Engineer: One glutamate stands out on this target: an acid in a loop, right beside exposed greasy side chains. The target is a DUF1579 family protein from Burkholderiales, and the binder is an 84-residue miniprotein. Here are the two chains.
Target: MKLTDLHARLLGAWQGEKRLWMEGEGGPVFASASRLVVTPVAKGSFLSFAYSWAFDGKAQEGQLIVGNDNEAGTASAAWGDSFHMNARLMVCEGGVEAPGIVSLTGHYAAPPGPDWGWRITLDLPTPDGLRIVMHNIEPSGTAHLAVQADFARAPSA
Starting binder: MARYRARVEFRDADGQLVEVTAEVDEDELRRGVIVEALLRDGDEEEEARVYLRLTDTGLRARVFTNDGQPLPPISADLSPVDDE

Predicted complex (target, then binder):
């Protein structure tokens, strides 16, 4: 399923819970309420994912902008977040991995060593559910669960 | 409640060795906390965000940079802060 085929299912307001692992699976989980709004931007060429969350009682926000190439079956994104990418956008590339699953991977500097990877997965497990998962990827390729946000559709305003 | 001084050493984006410090309550350390840590050499306005969690086997730490995700520092340690 191409990303464009998912646009109607993604649009609108969502609410749920964002879970953060600072130390990977097996470490503590930091959970907070999260709201997400998905809107078309640039005349529908892209989707904007604007979301809120919190850590230790301090409000946080993030933005993901996603586009796709229907011919190539690929997708790209730019991501920023007040907690993570708060001075530099992460540019990600990817596409549809399976029906209802879009995977986007970017990289970030980790001096003095090689760049690390960061994978963002958009998952539509049910008609009314949206999941965003993120993995922190070592230069060796080992992936560590970092974020899982689970959303249901929000009531209409 | 016991307080600790955390010292965290890491390399910045230019490869320079940087040391930052913060004072933290034990309860916060046990839960996991992000604090604004100050440069060690005085009353500098510059600071780094650091994540700290005290476990039974030691101190876990991550340093936030503006260019990426929080990463392990070169070193991190705690010392008690006297109440006097």
């Amino acid at each position: 399923m191409k990303l464009t085929d998912l646009h109607a299912r993604l649009l609108g307001a969502w609410q749920g819970e964002k879970r953060l692992w600072m130390e990977g699976e097996g470490g503590p989980v930091f959970a907070s309420a999260s709201r997400l709004v998905v809107t078309p931007v640039a005349k529908g060429s892209f989707l904007s994912f604007a979301y809120s969350w919190a850590f230790d009682g301090k409000a946080q926000e993030g933005q993901l902008i996603v586009g796709n190439d229907n011919e190539a079956g690929t997708a790209s994104a730019a991501w920023g977040d007040s907690f993570h990418m708060n001075a530099r956008l992460m540019v990600c590339e990817g596409g549809v991995e399976a029906p209802g699953i879009v995977s986007l991977t970017g990289h970030y500097a980790a001096p003095p060593g090689p760049d690390w990877g960061w994978r963002i997965t958009l998952d539509l497990p049910t008609p009314d559910g949206l999941r965003i998962v993120m993995h922190n990827i070592e230069p060796s390729g080992t992936a560590h669960l970092a974020v899982q946000a689970d959303f249901a559709r929000a009531p209409s305003a | 409640m016991a307080r600790y001084r955390a010292r965290v050493e890491f390399r910045d984006a230019d490869g320079q060795l940087v040391e930052v410090t913060a004072e933290v309550d034990e309860d916060e350390l046990r839960r996991g906390v992000i604090v604004e840590a100050l440069l060690r050499d005085g009353d500098e306005e510059e600071e780094a965000r650091v994540y700290l969690r005290l476990t039974d086997t030691g101190l876990r730490a991550r340093v936030f940079t503006n260019d990426g995700q929080p990463l392990p520092p070169i070193s991190a340690d705690l010392s008690p802060v006297d109440d006097e």

Analyst: That acid is the target's Glu23. In the starting model the binder's Tyr51, Arg53 and Arg60 all gather around it. Further along, Gln69 and Leu71 of the binder lie against target aromatics, including Trp116 and Trp118. Both the shapes and the outcomes here are computed from predicted structures and judged at the interface; nothing has been measured.

Engineer: The first mutant has one edit, Phe64Leu. What happens?

Analyst: The model sees no real change in binding, so the starting design stays the best design so far. Residue 64 is on the binder's fifth strand, where Phe64 lies against the target's Met22 and Phe83. Leu64 touches the same two residues. Leucine is smaller but still greasy, which probably suffices here.

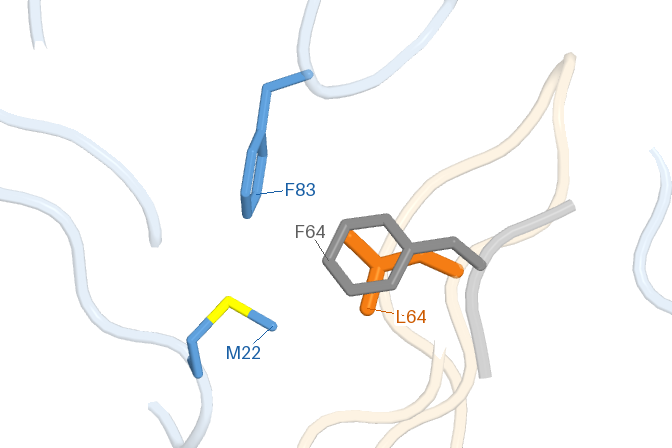
Phe64Leu beside the target's Met22 and Phe83, with the old side chain in gray, the new one in orange and the target's residues in blue. These views use one predicted model apiece and draw its polar contacts as dashes; some don't hold up in repeat predictions, and the text doesn't count them.

Engineer: Next, Pro70Tyr, on the sixth strand.

Analyst: Predicted binding holds level, and the edit is not carried forward. Pro70 rests on the target's Met22. Tyr70 keeps that contact and adds Trp118 and Ala146, yet the extra contacts bring no predicted gain. The contacts alone don't say why.

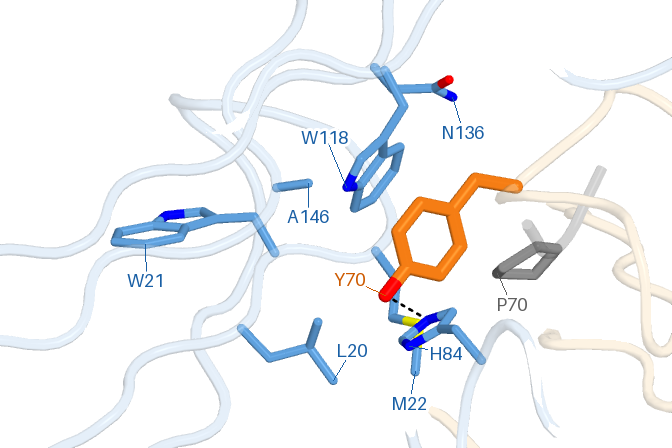
Pro70Tyr near the target's Met22, Trp118 and Ala146.

Engineer: Then Tyr51Phe, which removes only a hydroxyl group.

Analyst: This edit is predicted to weaken binding by a large margin, so Tyr51 stays. From the fourth strand, Tyr51 covers the target's Met22, Glu23 and Phe30 and also hydrogen-bonds to Glu23. Phenylalanine keeps the ring but cannot make that hydrogen bond, a likely part of the loss. The model finds no placement it trusts for this mutant, so its new contacts can't be read.

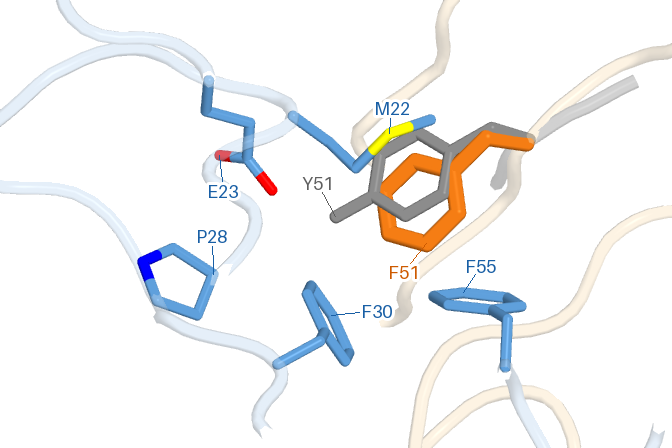
Tyr51Phe near the target's Met22, Glu23 and Phe30.

Engineer: The next mutant combines three edits: Arg49Phe, Arg53Ala and Asp67Asn.

Analyst: It ranks far worse than the best design so far, and all three are dropped. On the fourth strand, Arg49's side chain hydrogen-bonds to the backbone of the target's Phe83, while Arg53 forms a salt bridge with Glu23 and lies against Pro28. Asp67, in a loop, has only slight contact with the target, near Met85 and Arg88. Phe49 and Ala53 lack the positive charge of the arginines, which may matter beside an acid. But the edits came together, so none can be singled out, and again the binding pose is not reliable.

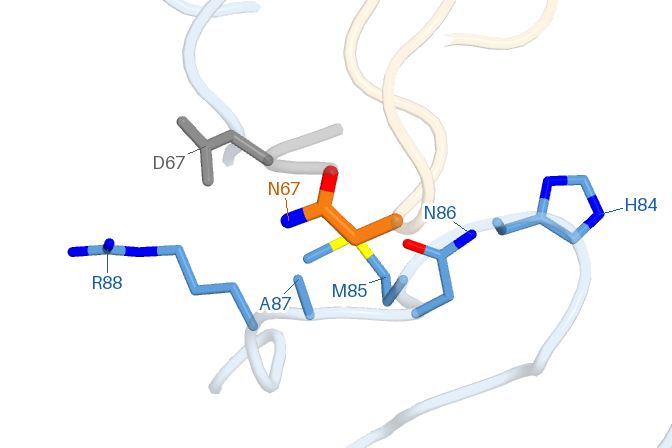
Asp67Asn, laid onto the earlier design's pose, near the target's Met85 and Arg88.

Engineer: Back to position 51, this time with Tyr51His.

Analyst: By the model, this mutant is much less likely to bind, and Tyr51 is retained. The starting contacts are the ones already described: Met22, Glu23 and Phe30, plus the hydrogen bond to Glu23. Histidine is polar but smaller than tyrosine, so it may not both cover the greasy residues and serve the acid. That stays an inference, since the mutant has no dependable pose.

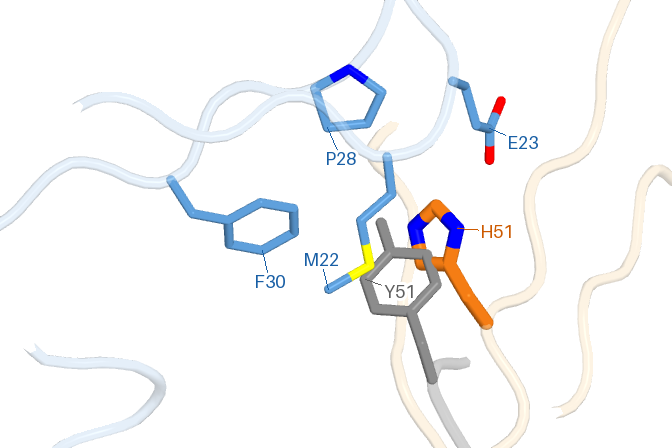
Tyr51His near the target's Met22, Glu23 and Phe30.

Engineer: And position 64 again, with Phe64Tyr?

Analyst: The predicted effect is negative, and Phe64 stays in the best design so far. Here a hydroxyl is added to a ring that sits against the target's Met22 and Phe83. Both neighbors are greasy, so the added polar group is a plausible burden. The predicted complex is too uncertain to show where Tyr64 goes.

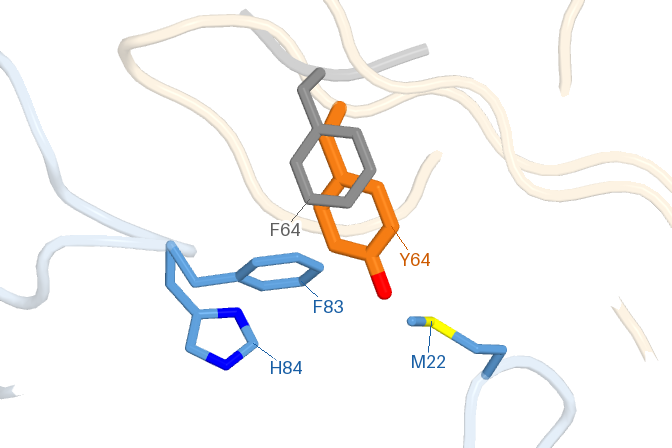
Phe64Tyr near the target's Met22 and Phe83.

Engineer: Now Arg49Glu, by itself.

Analyst: Predicted binding is weaker, so the arginine is kept. Arg49's side chain had a hydrogen bond to the backbone of the target's Phe83. Glutamate is shorter and carries the opposite charge, so it probably can't replace arginine in that role. The model gives no firm pose to check this against.

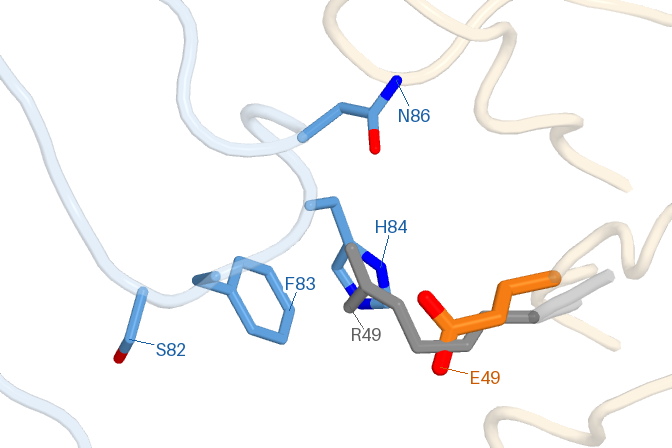
Arg49Glu near the target's Phe83 and His84.

Engineer: The next mutant has three edits: Thr57Glu, Arg62Lys and Gln69Phe.

Analyst: It ranks better, and all three edits carry forward into a new best design so far. The clearest change in contacts is at 69, on the sixth strand. Gln69 hydrogen-bonded to the target's His84 and lay against His84, Tyr108 and Trp118. Phe69 gives up the hydrogen bond but also reaches Trp79, Met85 and Met90. An aromatic side chain suits such a greasy, aromatic pocket, which may explain the gain. Residue 57, in a loop, has no steady target contact before or after, and residue 62, on the fifth strand, only grazes the loop at Met22. Still, the three were never separated.

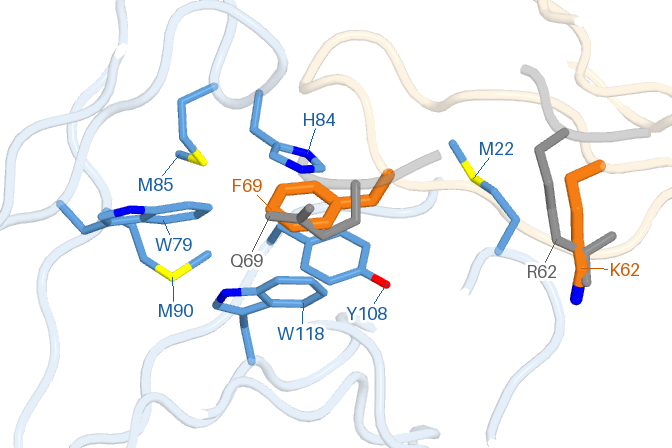
Gln69Phe among the target's Trp79, His84, Met85, Met90, Tyr108 and Trp118, with Arg62Lys near Met22.

Engineer: On that new design, Gly68Val, right beside Phe69.

Analyst: This edit is predicted to weaken binding, and glycine stays. Gly68 uses its backbone to hydrogen-bond to the target's His84. Val68 loses that bond and has only light contact with His84, Tyr108 and Ala109. The neighboring loop changes too: Asp67 loses its backbone hydrogen bond with Met85, while Asn66 gains one. Valine's added bulk may be hard to fit where the backbone runs so close to the target.

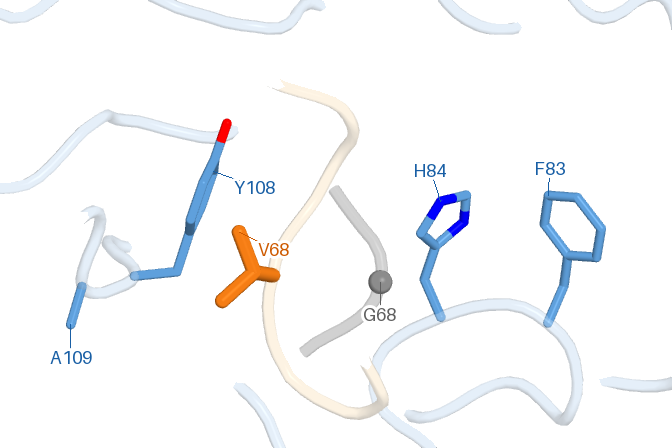
Gly68Val near the target's His84, Tyr108 and Ala109.

Engineer: Another triple: Arg11Tyr, Arg53His and Arg60Val.

Analyst: Predicted binding is far stronger, so this mutant becomes the best design so far, with all three edits kept. Tyr11, on the first strand, still lies against the target's Pro112, as Arg11 did. Arg53 had a salt bridge with Glu23 and a contact with Pro28; His53 hydrogen-bonds to Glu23 and touches both residues. On the fifth strand, Val60 keeps Arg60's contact with Glu23. Elsewhere, the binder's Ile34 now reaches Phe30, and Arg49 lies over Phe55 and Phe83. One reading is that Glu23 doesn't need several arginines around it, but the edits came together and the gain can't be divided among them.

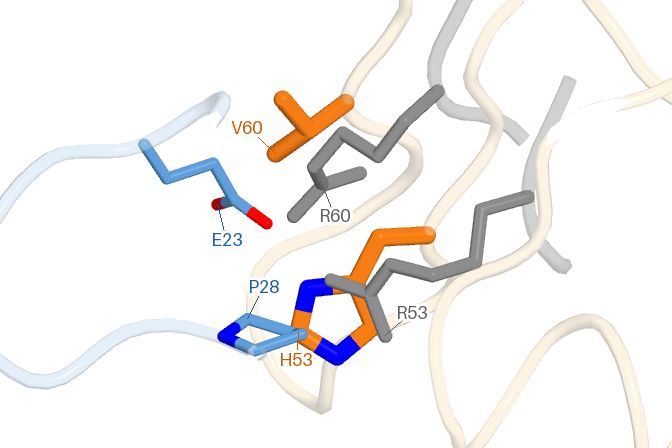
Arg53His and Arg60Val near the target's Glu23 and Pro28.

Engineer: From there, Tyr11Gln, Ile34Met and Tyr51Leu together.

Analyst: The predicted effect is strongly negative, and none of the three is kept. Gln11 still meets Pro112. Met34, on the third strand, touches Met22 and Phe55 but loses Phe30. Leu51 loses Phe30 as well, along with tyrosine's hydrogen bond to Glu23. Leucine has no polar group to offer that acid, a likely contributor, though the share of each edit is unknown.

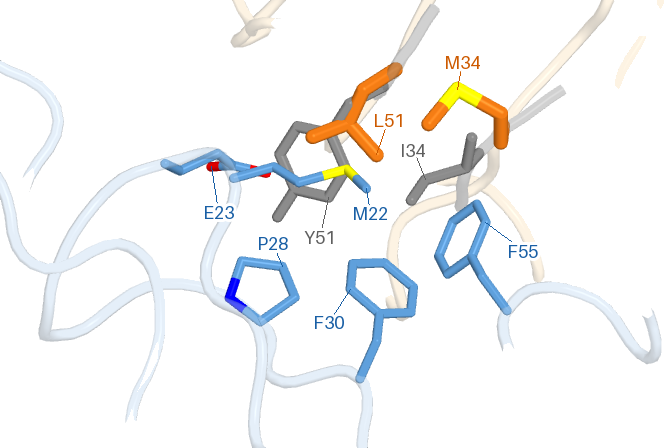
Tyr51Leu and Ile34Met near the target's Met22, Glu23, Phe30 and Phe55.

Engineer: Tyr51Phe comes back in the next mutant, alongside Ala13Met and Gly68Lys.

Analyst: This one is about as likely to bind as the best design so far, by the model, so the best is unchanged. Phe51 loses the hydrogen bond to Glu23 but still covers Met22, Glu23 and Phe30, and adds Pro28. Met13, in a loop, rests on Ala109 and Pro111, where Ala13 had only slight contact. Lys68 keeps the backbone hydrogen bond to His84 and reaches Phe83. The added greasy contacts may offset the lost hydrogen bond. Tyr51Phe alone did great harm in the starting design, so its cost may depend on what surrounds it.

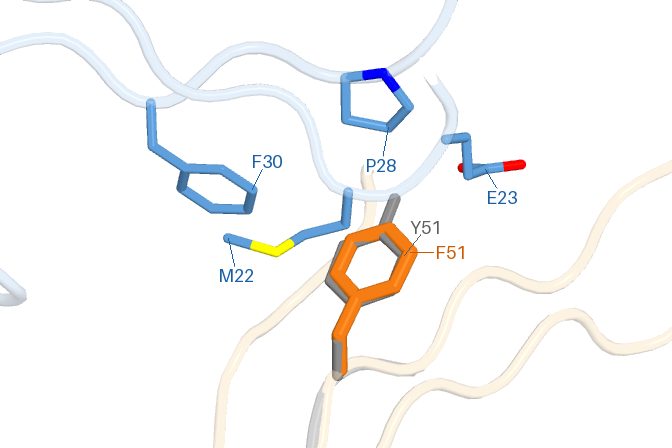
Tyr51Phe near the target's Met22, Glu23, Pro28 and Phe30.

Engineer: Position 70 again, now with Pro70Met.

Analyst: It ranks far worse, and proline stays. Oddly, residue 70's own contacts survive: Met70 still lies on the target's Met22, and its backbone still hydrogen-bonds to Asn136. The losses are elsewhere. Ile34 leaves Phe30, Arg49 leaves Phe55, and Lys62 no longer hydrogen-bonds to the backbone of Met22. Methionine is more flexible than proline, which may unsettle the fit, but the contacts don't fully account for so large a drop.

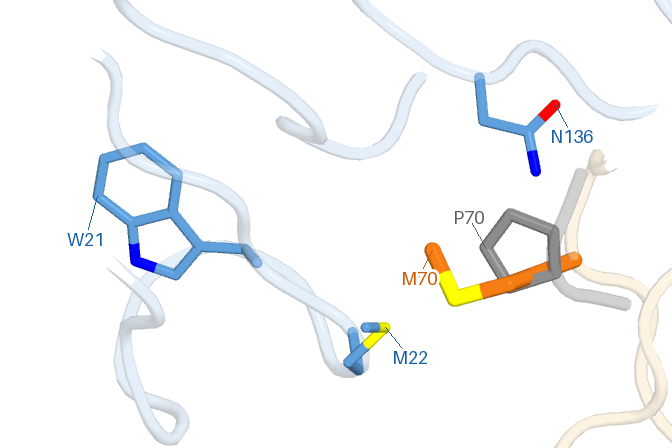
Pro70Met near the target's Met22 and Asn136.

Engineer: Then Glu36Asp, on the third strand.

Analyst: No meaningful difference is predicted, and Glu36 remains. Neither side chain has a steady contact with the target. The edit keeps the negative charge and only shortens the side chain, so a flat result is unsurprising.

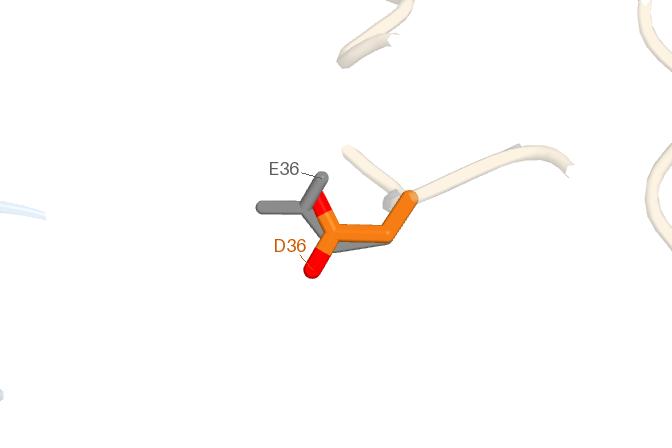
Glu36Asp, with no target residue close enough to be drawn.

Engineer: One more at position 70: Pro70Phe.

Analyst: Predicted binding is weaker, and the best design so far keeps its proline. As with methionine, the direct contacts with Met22 and Asn136 remain. What goes is Ile34's contact with Phe30 and Arg49's with Phe55 and Phe83. A bulky ring at 70 may disturb how the neighboring strands settle, though that is only an inference.

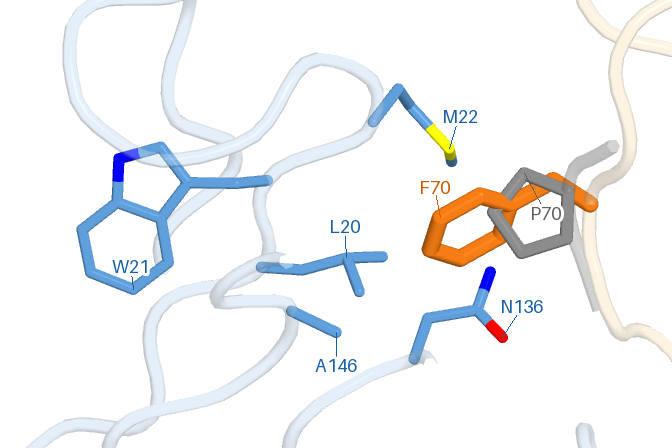
Pro70Phe near the target's Met22, Asn136 and Ala146.

Engineer: And Phe69Glu, in the aromatic pocket?

Analyst: This edit is predicted to weaken binding by a wide margin, so Phe69 is retained. Phe69 touches Trp79, His84, Met85, Met90, Tyr108 and Trp118. Glu69 hydrogen-bonds to His84 but keeps only His84, Tyr108 and Trp118 as packing partners, and the whole binder shifts on the target. A charged side chain is a poor match for such greasy surroundings, the likeliest reason for the loss.

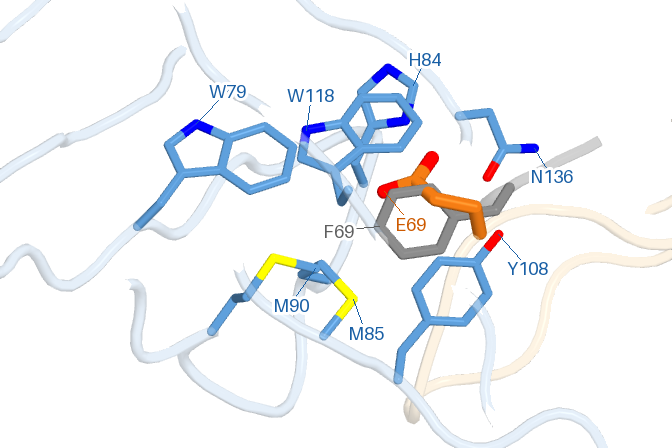
Phe69Glu among the target's Trp79, His84, Met85, Met90, Tyr108 and Trp118.

Engineer: The next mutant brings Asp67Glu, Phe69Asn and Leu71Val.

Analyst: By the model it is much less likely to bind, and all three edits are dropped. Asn69 keeps only Tyr108 and Trp118. In the best design so far, Asp67 forms a salt bridge with the target's Arg88 and a backbone hydrogen bond to His84; Glu67 loses both, though its backbone stays bonded to Met85. Val71 still touches Tyr108, Ala110 and Trp116, as Leu71 did. Asparagine is small and polar, so it probably fills the pocket poorly, but the damage can't be assigned to one edit.

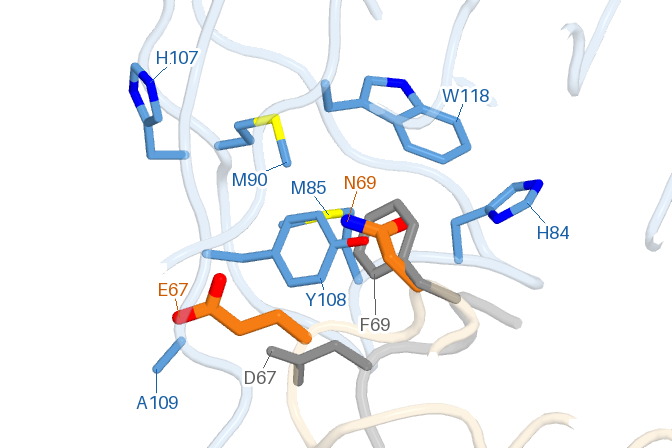
Phe69Asn and Asp67Glu near the target's His84, Met85, Tyr108 and Trp118.

Engineer: Next, Ile34Phe, alone.

Analyst: It ranks better, and the edit is carried forward. On the third strand, Ile34 lay against the target's Phe30 and Phe55. Phe34 keeps both and adds Met22 and Asp56. The larger aromatic side chain probably covers more of this greasy patch.

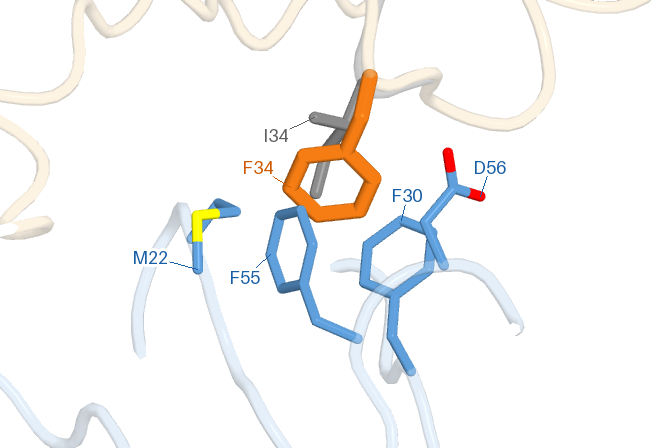
Ile34Phe near the target's Met22, Phe30, Phe55 and Asp56.

Engineer: So which design finishes as the best?

Analyst: That last mutant. It ranks far better than the starting design, with a confidently predicted interface, and differs by seven edits: Arg11Tyr, Ile34Phe, Arg53His, Thr57Glu, Arg60Val, Arg62Lys and Gln69Phe. Whether it really binds is unknown.
Final binder: MARYRARVEFYDADGQLVEVTAEVDEDELRRGVFVEALLRDGDEEEEARVYLHLTDEGLVAKVFTNDGFPLPPISADLSPVDDE

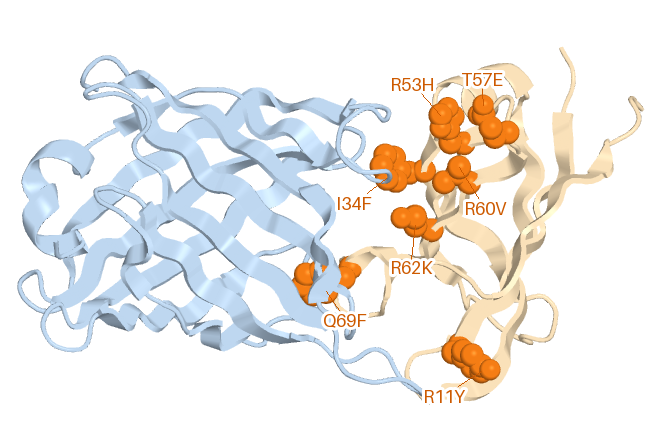
The whole final complex, with the target in pale blue, the binder in pale orange and the side chains that differ from the start as orange spheres.

Engineer: What does this target want from a binder, then?

Analyst: The predictions favor a large aromatic side chain at 69, set among Trp79, Met90, Tyr108 and Trp118. Glutamate there is strongly disfavored, and asparagine appears only in a losing combination. They also favor phenylalanine at 34, over Met22, Phe30 and Phe55.

Around Glu23, they favor side chains that cover the greasy neighbors and still offer the acid a hydrogen bond. Tyr51 does both. Replacing it was costly in the starting design, though phenylalanine was tolerated later alongside two other edits. His53 and Val60 belong to a much better trio, but their separate worth is untested.

At 64, a purely greasy side chain is preferred: leucine matches phenylalanine, while tyrosine does worse. At 49, arginine is favored over glutamate. Proline is the safest choice at 70, since tyrosine brought no gain and methionine and phenylalanine both lost ground. Gly68 lets the backbone meet His84; valine hurts there, while lysine was tolerated in a combination. Asp67 is worth keeping for its salt bridge with Arg88, though it was never tested alone.

Above all, avoid putting charge into the aromatic pocket, and don't judge an edit only by the contacts its own side chain keeps. Position 70 shows that the predicted cost can come with changes elsewhere in the interface.